Tuning a minibinder against a bacterial hemerythrin-like protein

The target was a bacterial protein containing a hemerythrin-like domain. Its site was a largely hydrophobic stretch of helical surface, bordered by charged side chains.

Target sequence: MAGPRDMEDPMSFTIPQPLKVEHDHLHQDLSRAITQGGRTGEAARVVAQRLHAHFHSEEDYALPPLGLLSALLRGDVPPEDTAKAIGMADRLEAELPRMLAEHREIVAALRDLTTAARDEGHDDTVAFAEALVLHARTEEEVLYPATILLGRYLKLAQGDPQAD

The starting binder had 91 residues: DDDDDDDDDDDADAPRRLVESILEIIFQLALLLLDLVNNGDGDAPELVKLFKDFIKRSRAFRRRFLEETRAEAVNVAISKIERALRRAARR

Computed backbone of the complex, before any changes:
């Protein structure tokens, strides 16, 4: 293997770019909601207390395996990347109850934010809160299941442990 | 900083690109699963069941996409997915 400078991650896949961009935009919207002040700003701080660690988990293991799909279809995936993606998908599957519980807490905080923002006339913040609820639902209905299903596919496609 | 060409976050295509990326993910998984089924792997039926459940769940997302982006684009994307699945089954 190469020298120590190549110890930076050899992964050839990352979170799909549009998903990362969405996280970045939601962070920006949240920061703006906090700077509104008043009850809106206080409710936005509660959302922030729950969201930062949650997004970190998603970017660390829940979403990156989805970035491997195009290379898998081309047959261009090193075994090391396959193993890493399986590990990430397995971690998501094990952590799924916690990740879903965190979504429920975030959605509850977003209901409070929506109420405060409507009362204080911050239509942009109401729209942000609705977008983040949709984002969480999309992860529960599509993205988390996709990662878990991909992990199970990779275990089977990497060959049967019952090899001759 | 506000350049004339709006090369920042007011990109009107970003929400569409997000939804298209998610549809692409669904499509790519479907192709991988069909390839596994065509190769006759013994555990493929369990994965197919999981994939059918996954597709059923994602229907709410796809319906909202239709409402926001008008039906034409989503119908075209669904037709492309169906054609690709048929093509993969011929291998």
């Amino acid at each position: 293997m190469a020298g120590p400078r190549d110890m930076e991650d050899p992964m050839s896949f990352t979170i799909p770019q549009p998903l990362k961009v969405e996280h970045d935009h939601l962070h920006q919207d949240l920061s703006r909601a906090i700077t509104q002040g008043g009850r809106t700003g206080e409710a936005a701080r509660v959302v922030a207390q729950r969201l930062h660690a949650h997004f970190h988990s998603e970017e660390d293991y829940a979403l990156p395996p989805l970035g491997l799909l195009s290379a898998l279809l081309r047959g261009d995936v090193p075994p090391e990347d396959t193993a890493k993606a399986i590990g990430m998908a397995d971690r998501l599957e094990a952590e799924l109850p916690r990740m879903l519980a965190e979504h429920r807490e975030i959605v509850a905080a977003l209901r409070d934010l929506t109420t405060a923002a409507r009362d204080e006339g911050h239509d942009d913040t109401v729209a942000f809160a609705e977008a983040l609820v949709l984002h969480a639902r999309t992860e529960e209905e599509v993205l988390y299941p996709a990662t878990i299903l991909l992990g199970r596919y990779l275990k089977l496609a990497q060959g049967d442990p019952q090899a001759d | 900083d506000d350049d004339d060409d709006d090369d920042d976050d007011d990109d009107a295509d970003a929400p569409r690109r997000l939804v298209e990326s998610i549809l692409e993910i669904i499509f790519q998984l479907a192709l991988l699963l069909l390839d596994l089924v065509n190769n006759g792997d013994g555990d493929a039926p369990e994965l197919v069941k999981l994939f059918k459940d996954f597709i059923k769940r994602s229907r709410a997302f796809r319906r909202r996409f239709l409402e926001e982006t008008r039906a034409e684009a989503v119908n075209v994307a669904i037709s492309k997915i169906e054609r690709a699945l048929r093509r993969a089954a011929r291998r």

Every structure and outcome here came from a model's prediction of the interface, not from an experiment.

The binder's first helix lay along target residues Pro18, Leu69, Leu73 and Tyr153, while its second followed the target from Leu134 to Leu156. All mutations were in the binder. Each design was made from the running best and compared with it, beginning with the starting sequence.

The first design combined I26V, D43E and S58M. Binder Ile26 had rested on target Val142, Asp43 in the loop had touched target Leu156, and Ser58 had skimmed target Glu141 and Val142. It scored below the start. Glu43 kept the Leu156 contact and Met58 reached Val142, but the shorter Val26 nearly lost it. Thinner packing there may have hurt, though the mutations could not be separated.

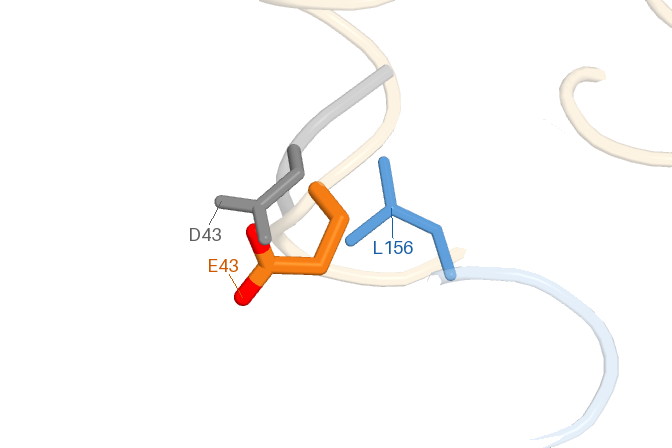
D43E beside target Leu156, with the old side chain in gray, the new one in orange and the target in blue. Each close-up shows one of several predicted models, with close polar atoms joined by dashes; the description keeps to bonds found in a majority of the models.

S58Y changed that same lightly engaged serine on the second helix by itself. The calculation disfavored it. Tyr58 found no lasting partner on the target, which suggested that extra bulk had little to offer here.

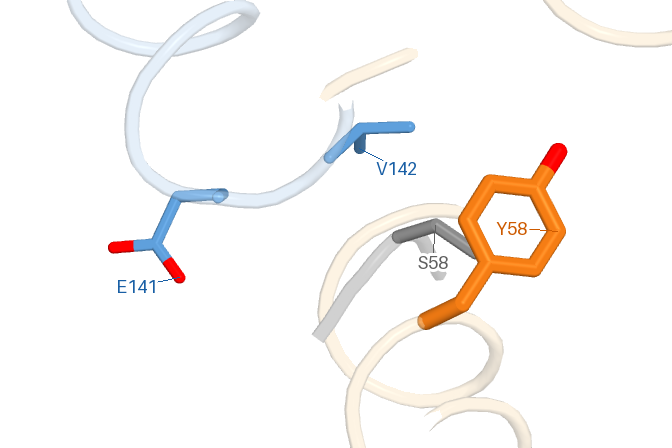
S58Y with target Glu141 and Val142.

R17K, S21N and I22L came together on the first helix. Arg17 had brushed target Pro18, Ser21 had sat against it, and Ile22 had met target Val142 and Leu143. The result was a poorer predicted binder. Lys17 lost touch, Asn21 stayed on Pro18, and Leu22 added target Thr138. Binder Leu18 also slipped off target Leu19, hinting at a small rearrangement that could not be assigned to one mutation.

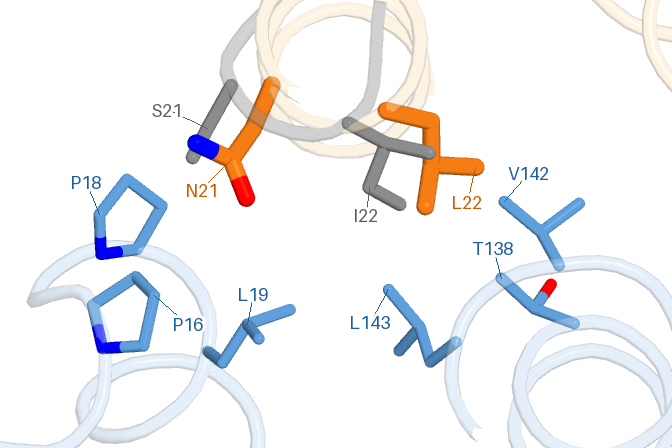
I22L and S21N near target Pro18, Thr138, Val142 and Leu143.

Next were S21W, L29Y and R64L. Ser21 had touched target Pro18, Leu29 had nestled among target Leu69, Ala146 and Leu150, and Arg64 had met target Leu134, close to the like-charged Arg137. This design scored far below the running best. Trp21 spread over target Pro16, Pro18, Leu19 and Leu143, while Leu64 disengaged. Tyr29 hydrogen-bonded to the Ala146 backbone but lost Leu150. Binder Ile22, Ile25 and Ile26 each lost a partner, so the added bulk may have levered the helix away.

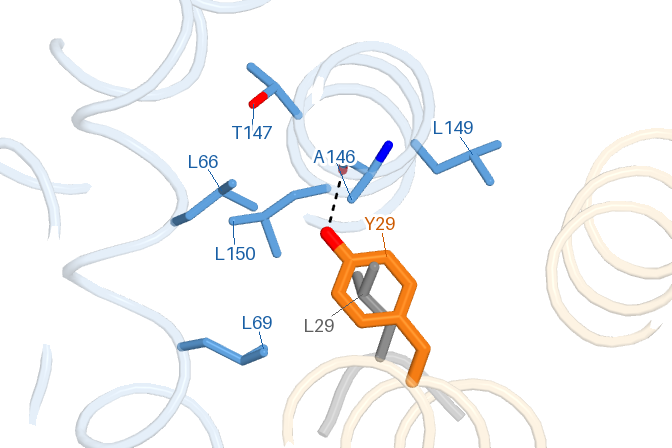
L29Y among target Leu69, Ala146 and Leu150.

F51V shortened a second-helix side chain that had leaned on target Leu149. By the model, this design was less likely to bind. Val51 no longer reached the target, and although binder Leu29 and Phe54 picked up Leu149, Phe54 let go of target Val142. The large ring had probably supported the surrounding packing.

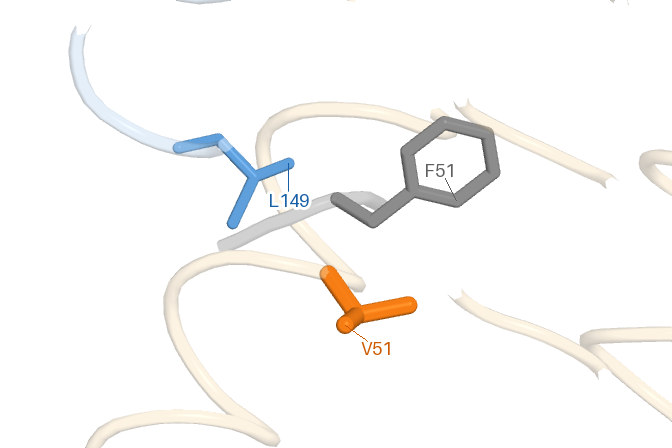
F51V beside target Leu149.

F54M replaced the ring that had covered target Val142, Pro145 and Ala146. It scored about level with the running best and was not kept. Met54 held Pro145 and Ala146 and traded Val142 for Leu149. A long, flexible, nonpolar chain could apparently stand in for the ring.

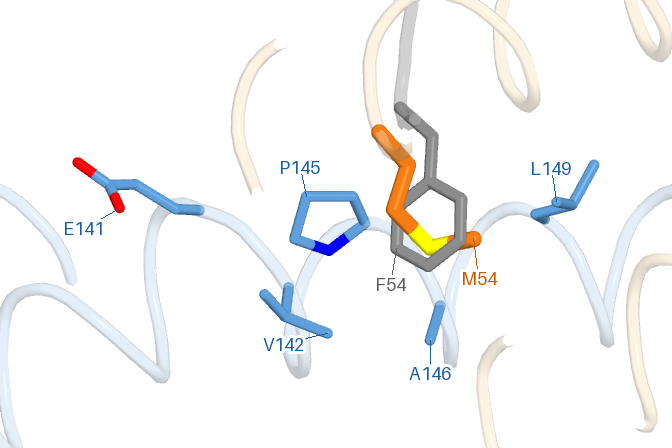
F54M with target Val142, Pro145, Ala146 and Leu149.

L32Y altered a first-helix leucine lodged between target Leu72, Leu73 and Tyr153. It gave a much poorer predicted binder. Tyr32 reached target Leu150 and Leu154 but left Leu73, and binder Leu50 came off target Arg152. The spot seemed to suit a leucine better than a longer, rigid ring with a polar tip.

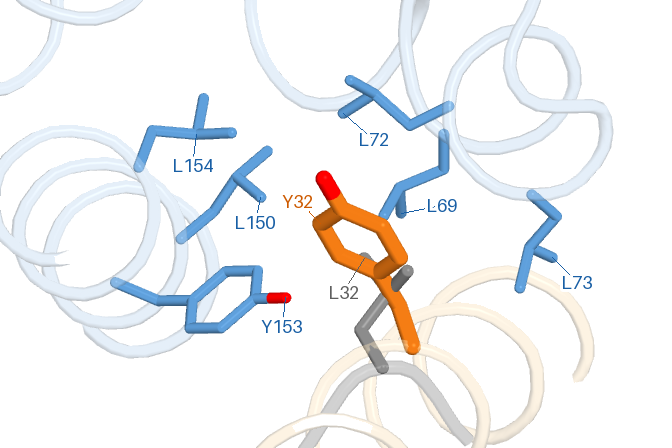
L32Y among target Leu72, Leu73, Leu150, Tyr153 and Leu154.

I22L then appeared alone, at the isoleucine that had met target Val142 and Leu143. It scored below the running best. Leu22 kept both partners and added target Thr138, but binder Leu18 lost target Leu19, and binder Leu36 and Asp43 lost target Leu156. Since the two side chains are isomers, the position of the branch probably mattered to how the helix settled.

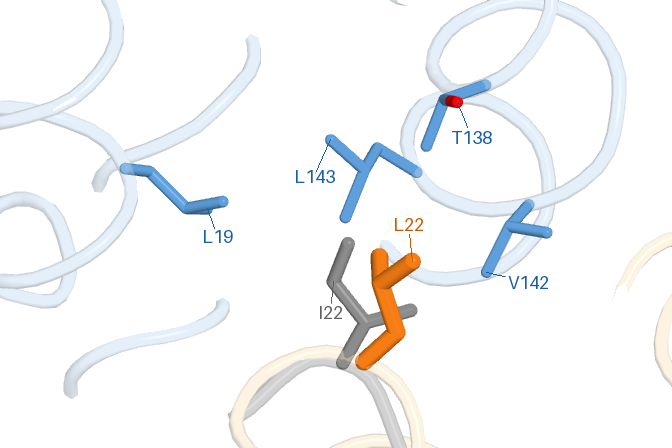
I22L with target Thr138, Val142 and Leu143.

Another design carried A14V, I25A and D41G. Ala14 had grazed target His25, Ile25 had pressed against target Leu66 and Leu69, and Asp41 in the loop had just reached target Leu156. The calculation strongly disfavored it. Val14 and Gly41 made only glancing contacts, while Ala25 lost Leu66 and kept little of Leu69. A hydrophobic gap at position 25 was the likeliest cause, though it was not tested alone.

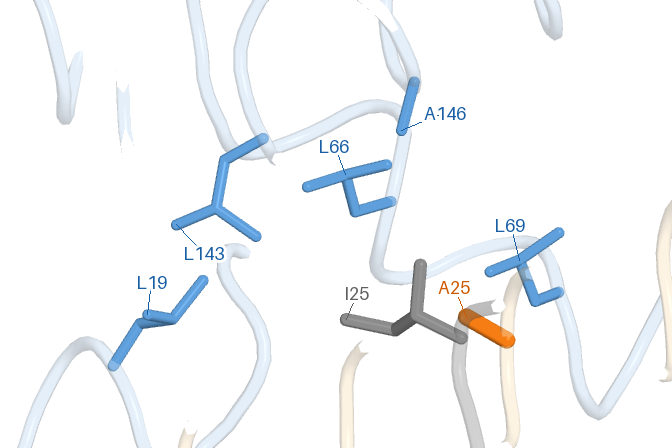
I25A facing target Leu66 and Leu69.

L18A, D41V and F51Y followed. Binder Leu18 had touched target Pro18, Leu19 and Glu22, Asp41 had skirted target Leu156, and Phe51 had met target Leu149. The predicted binding was essentially unchanged, and the running best stood. Ala18 retained only Glu22, Val41 lost contact, and Tyr51 brushed Leu149. Binder Ile22 and Phe54 took up Leu19 and Leu149 respectively, perhaps making up the difference.

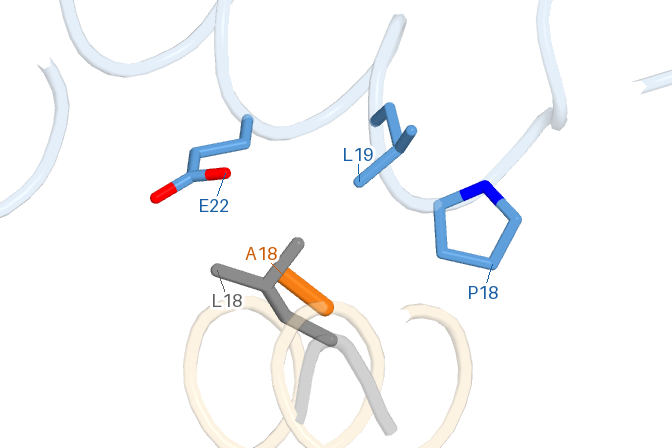
L18A near target Pro18, Leu19 and Glu22.

I22F put a ring where isoleucine had contacted target Val142 and Leu143. The model rated it less likely to bind. Phe22 held Leu143 and reached target Leu19 and Thr138, but gave up Val142. Like the leucine result, this suggested a preference for isoleucine's particular shape.

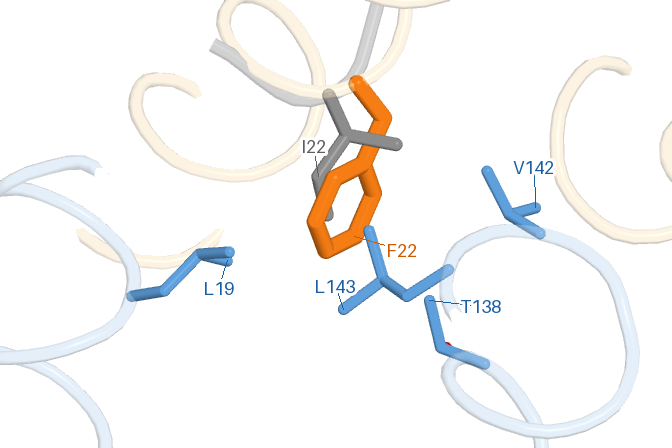
I22F among target Leu19, Thr138, Val142 and Leu143.

F54H exchanged the ring over target Val142, Pro145 and Ala146 for a smaller, polar one. This was a poorer predicted binder. His54 touched Val142 and Leu149 but lost Pro145 and Ala146, both of which methionine had kept. Histidine was probably too polar for this greasy patch.

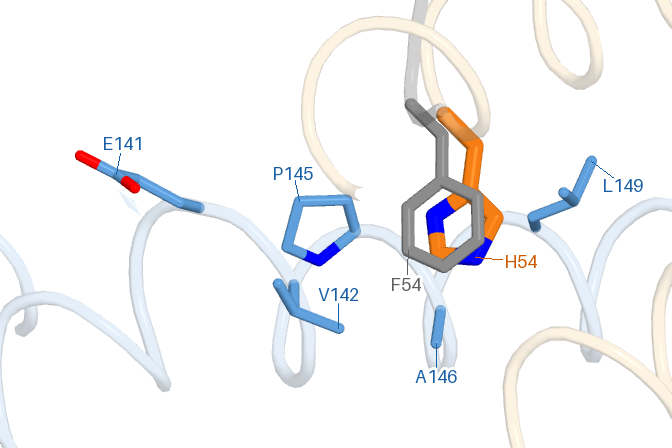
F54H with target Val142, Pro145, Ala146 and Leu149.

S21Y enlarged the first-helix serine that had touched only target Pro18. It scored above the start and became the running best. Tyr21 extended across target Pro16, Pro18 and Leu19, and binder Phe54 gained target Leu149. Aromatic rings stack well against proline, which plausibly explained the gain. Tryptophan had covered this patch too, but its companion mutations obscured its own effect.

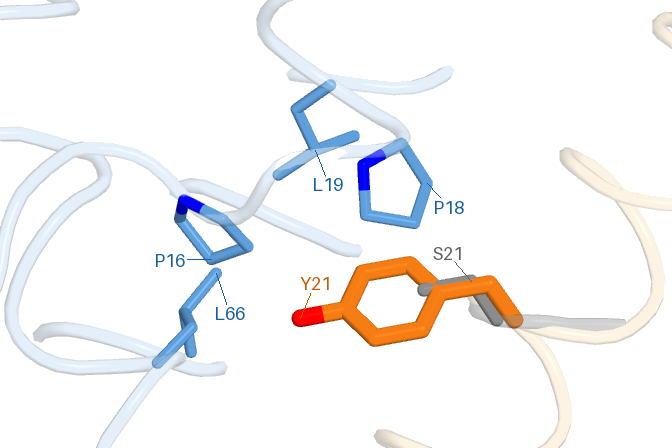
S21Y against target Pro16, Pro18 and Leu19.

L31A, D35R and R63K were added to the Tyr21 design. Leu31 had rested on target Leu73, while Asp35 and Arg63 had no persistent partners. The calculation favored the combination, and it became the running best. Ala31 nearly released Leu73, but Arg35 lay against that residue and hydrogen-bonded to its backbone. Lys63 stayed clear of the target, and binder Leu33 and Leu36 gained target Tyr153 and Ala157 respectively. Arginine's long reach may have secured this edge, although no design isolated it.

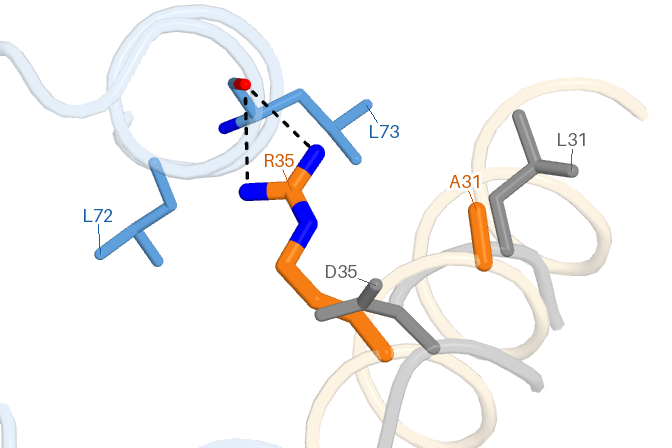
D35R and L31A beside target Leu72 and Leu73.

F54L changed the ring that now spanned target Val142, Pro145, Ala146 and Leu149. The design was far less likely to bind, by the model. Leu54 kept all but Leu149, and the new contacts of binder Leu33 and Leu36 vanished. Leucine may have lacked the reach of phenylalanine or methionine, though methionine was tried in an earlier background and the contacts only partly explained so large a drop.

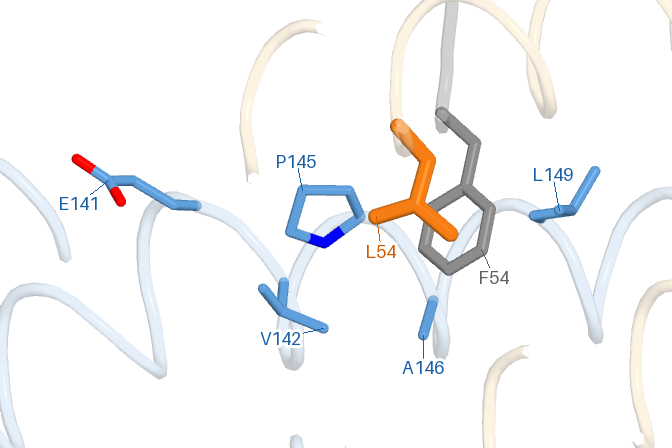
F54L with target Val142, Pro145, Ala146 and Leu149.

D11Y, L18M and N39R were also tried together on the first helix. Asp11 and Asn39 had made no regular contact, while binder Leu18 had touched target Pro18 and Glu22. This design scored below the running best. Tyr11 hydrogen-bonded to target Asp29, Arg39 did so to the backbone of target Ala157, and Met18 traded Pro18 for target Leu19 and Thr138. Binder Ile22, Ile25 and Ile26 each lost a partner, so gains at the ends may have cost packing in the middle.

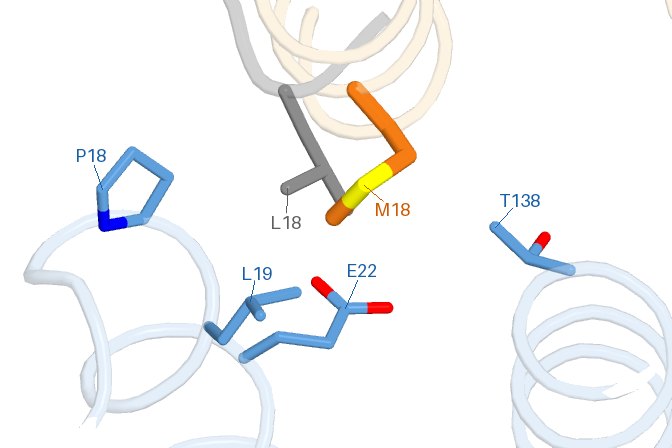
L18M with target Pro18, Leu19, Glu22 and Thr138.

The best design overall carried S21Y, L31A, D35R and R63K. It was a far better predicted binder than the start, and its interface was modelled with confidence.

Final sequence: DDDDDDDDDDDADAPRRLVEYILEIIFQLAALLLRLVNNGDGDAPELVKLFKDFIKRSRAFRKRFLEETRAEAVNVAISKIERALRRAARR

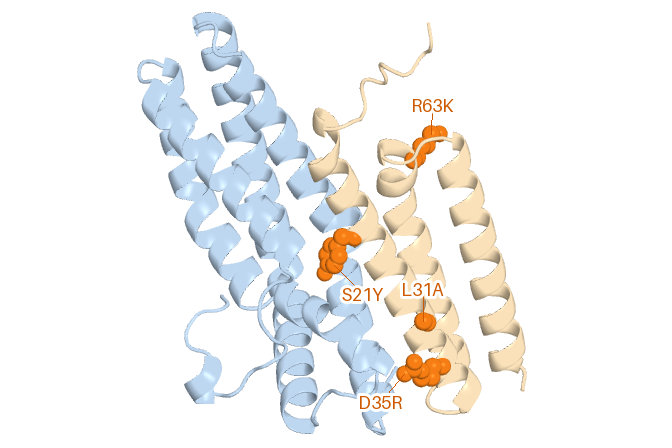
The final complex, with the target in pale blue, the binder in pale orange and the changed side chains as orange spheres.

For this target, the predictions favored a closely fitted aliphatic strip on the binder's first helix. That meant isoleucine at 22 against target Val142 and Leu143, and leucine at 32 among target Leu72, Leu73 and Tyr153. Ile25, Ile26 and Leu29 filled the stretch between, though they were changed only in combinations. At the edges, the model preferred tyrosine at 21 over the target's prolines and, as part of a group, arginine at 35 beside target Leu73.

On the second helix, the predictions favored a large side chain at 51 and a long or broad nonpolar one at 54, where phenylalanine covered the target's Val142 to Leu149 patch. Binder Glu46 and Arg64 added modelled salt bridges to target Arg152 and Glu141, although the value of those bridges was not isolated.

The changes to avoid, by the calculation, were leucine or phenylalanine at 22, tyrosine at 32 or 58, valine at 51, and histidine or leucine at 54. Shrinking positions 25 and 26 or enlarging 29 also looked risky. New contacts were a poor guide by themselves, since designs that gained them while loosening the central packing tended to be poorer predicted binders.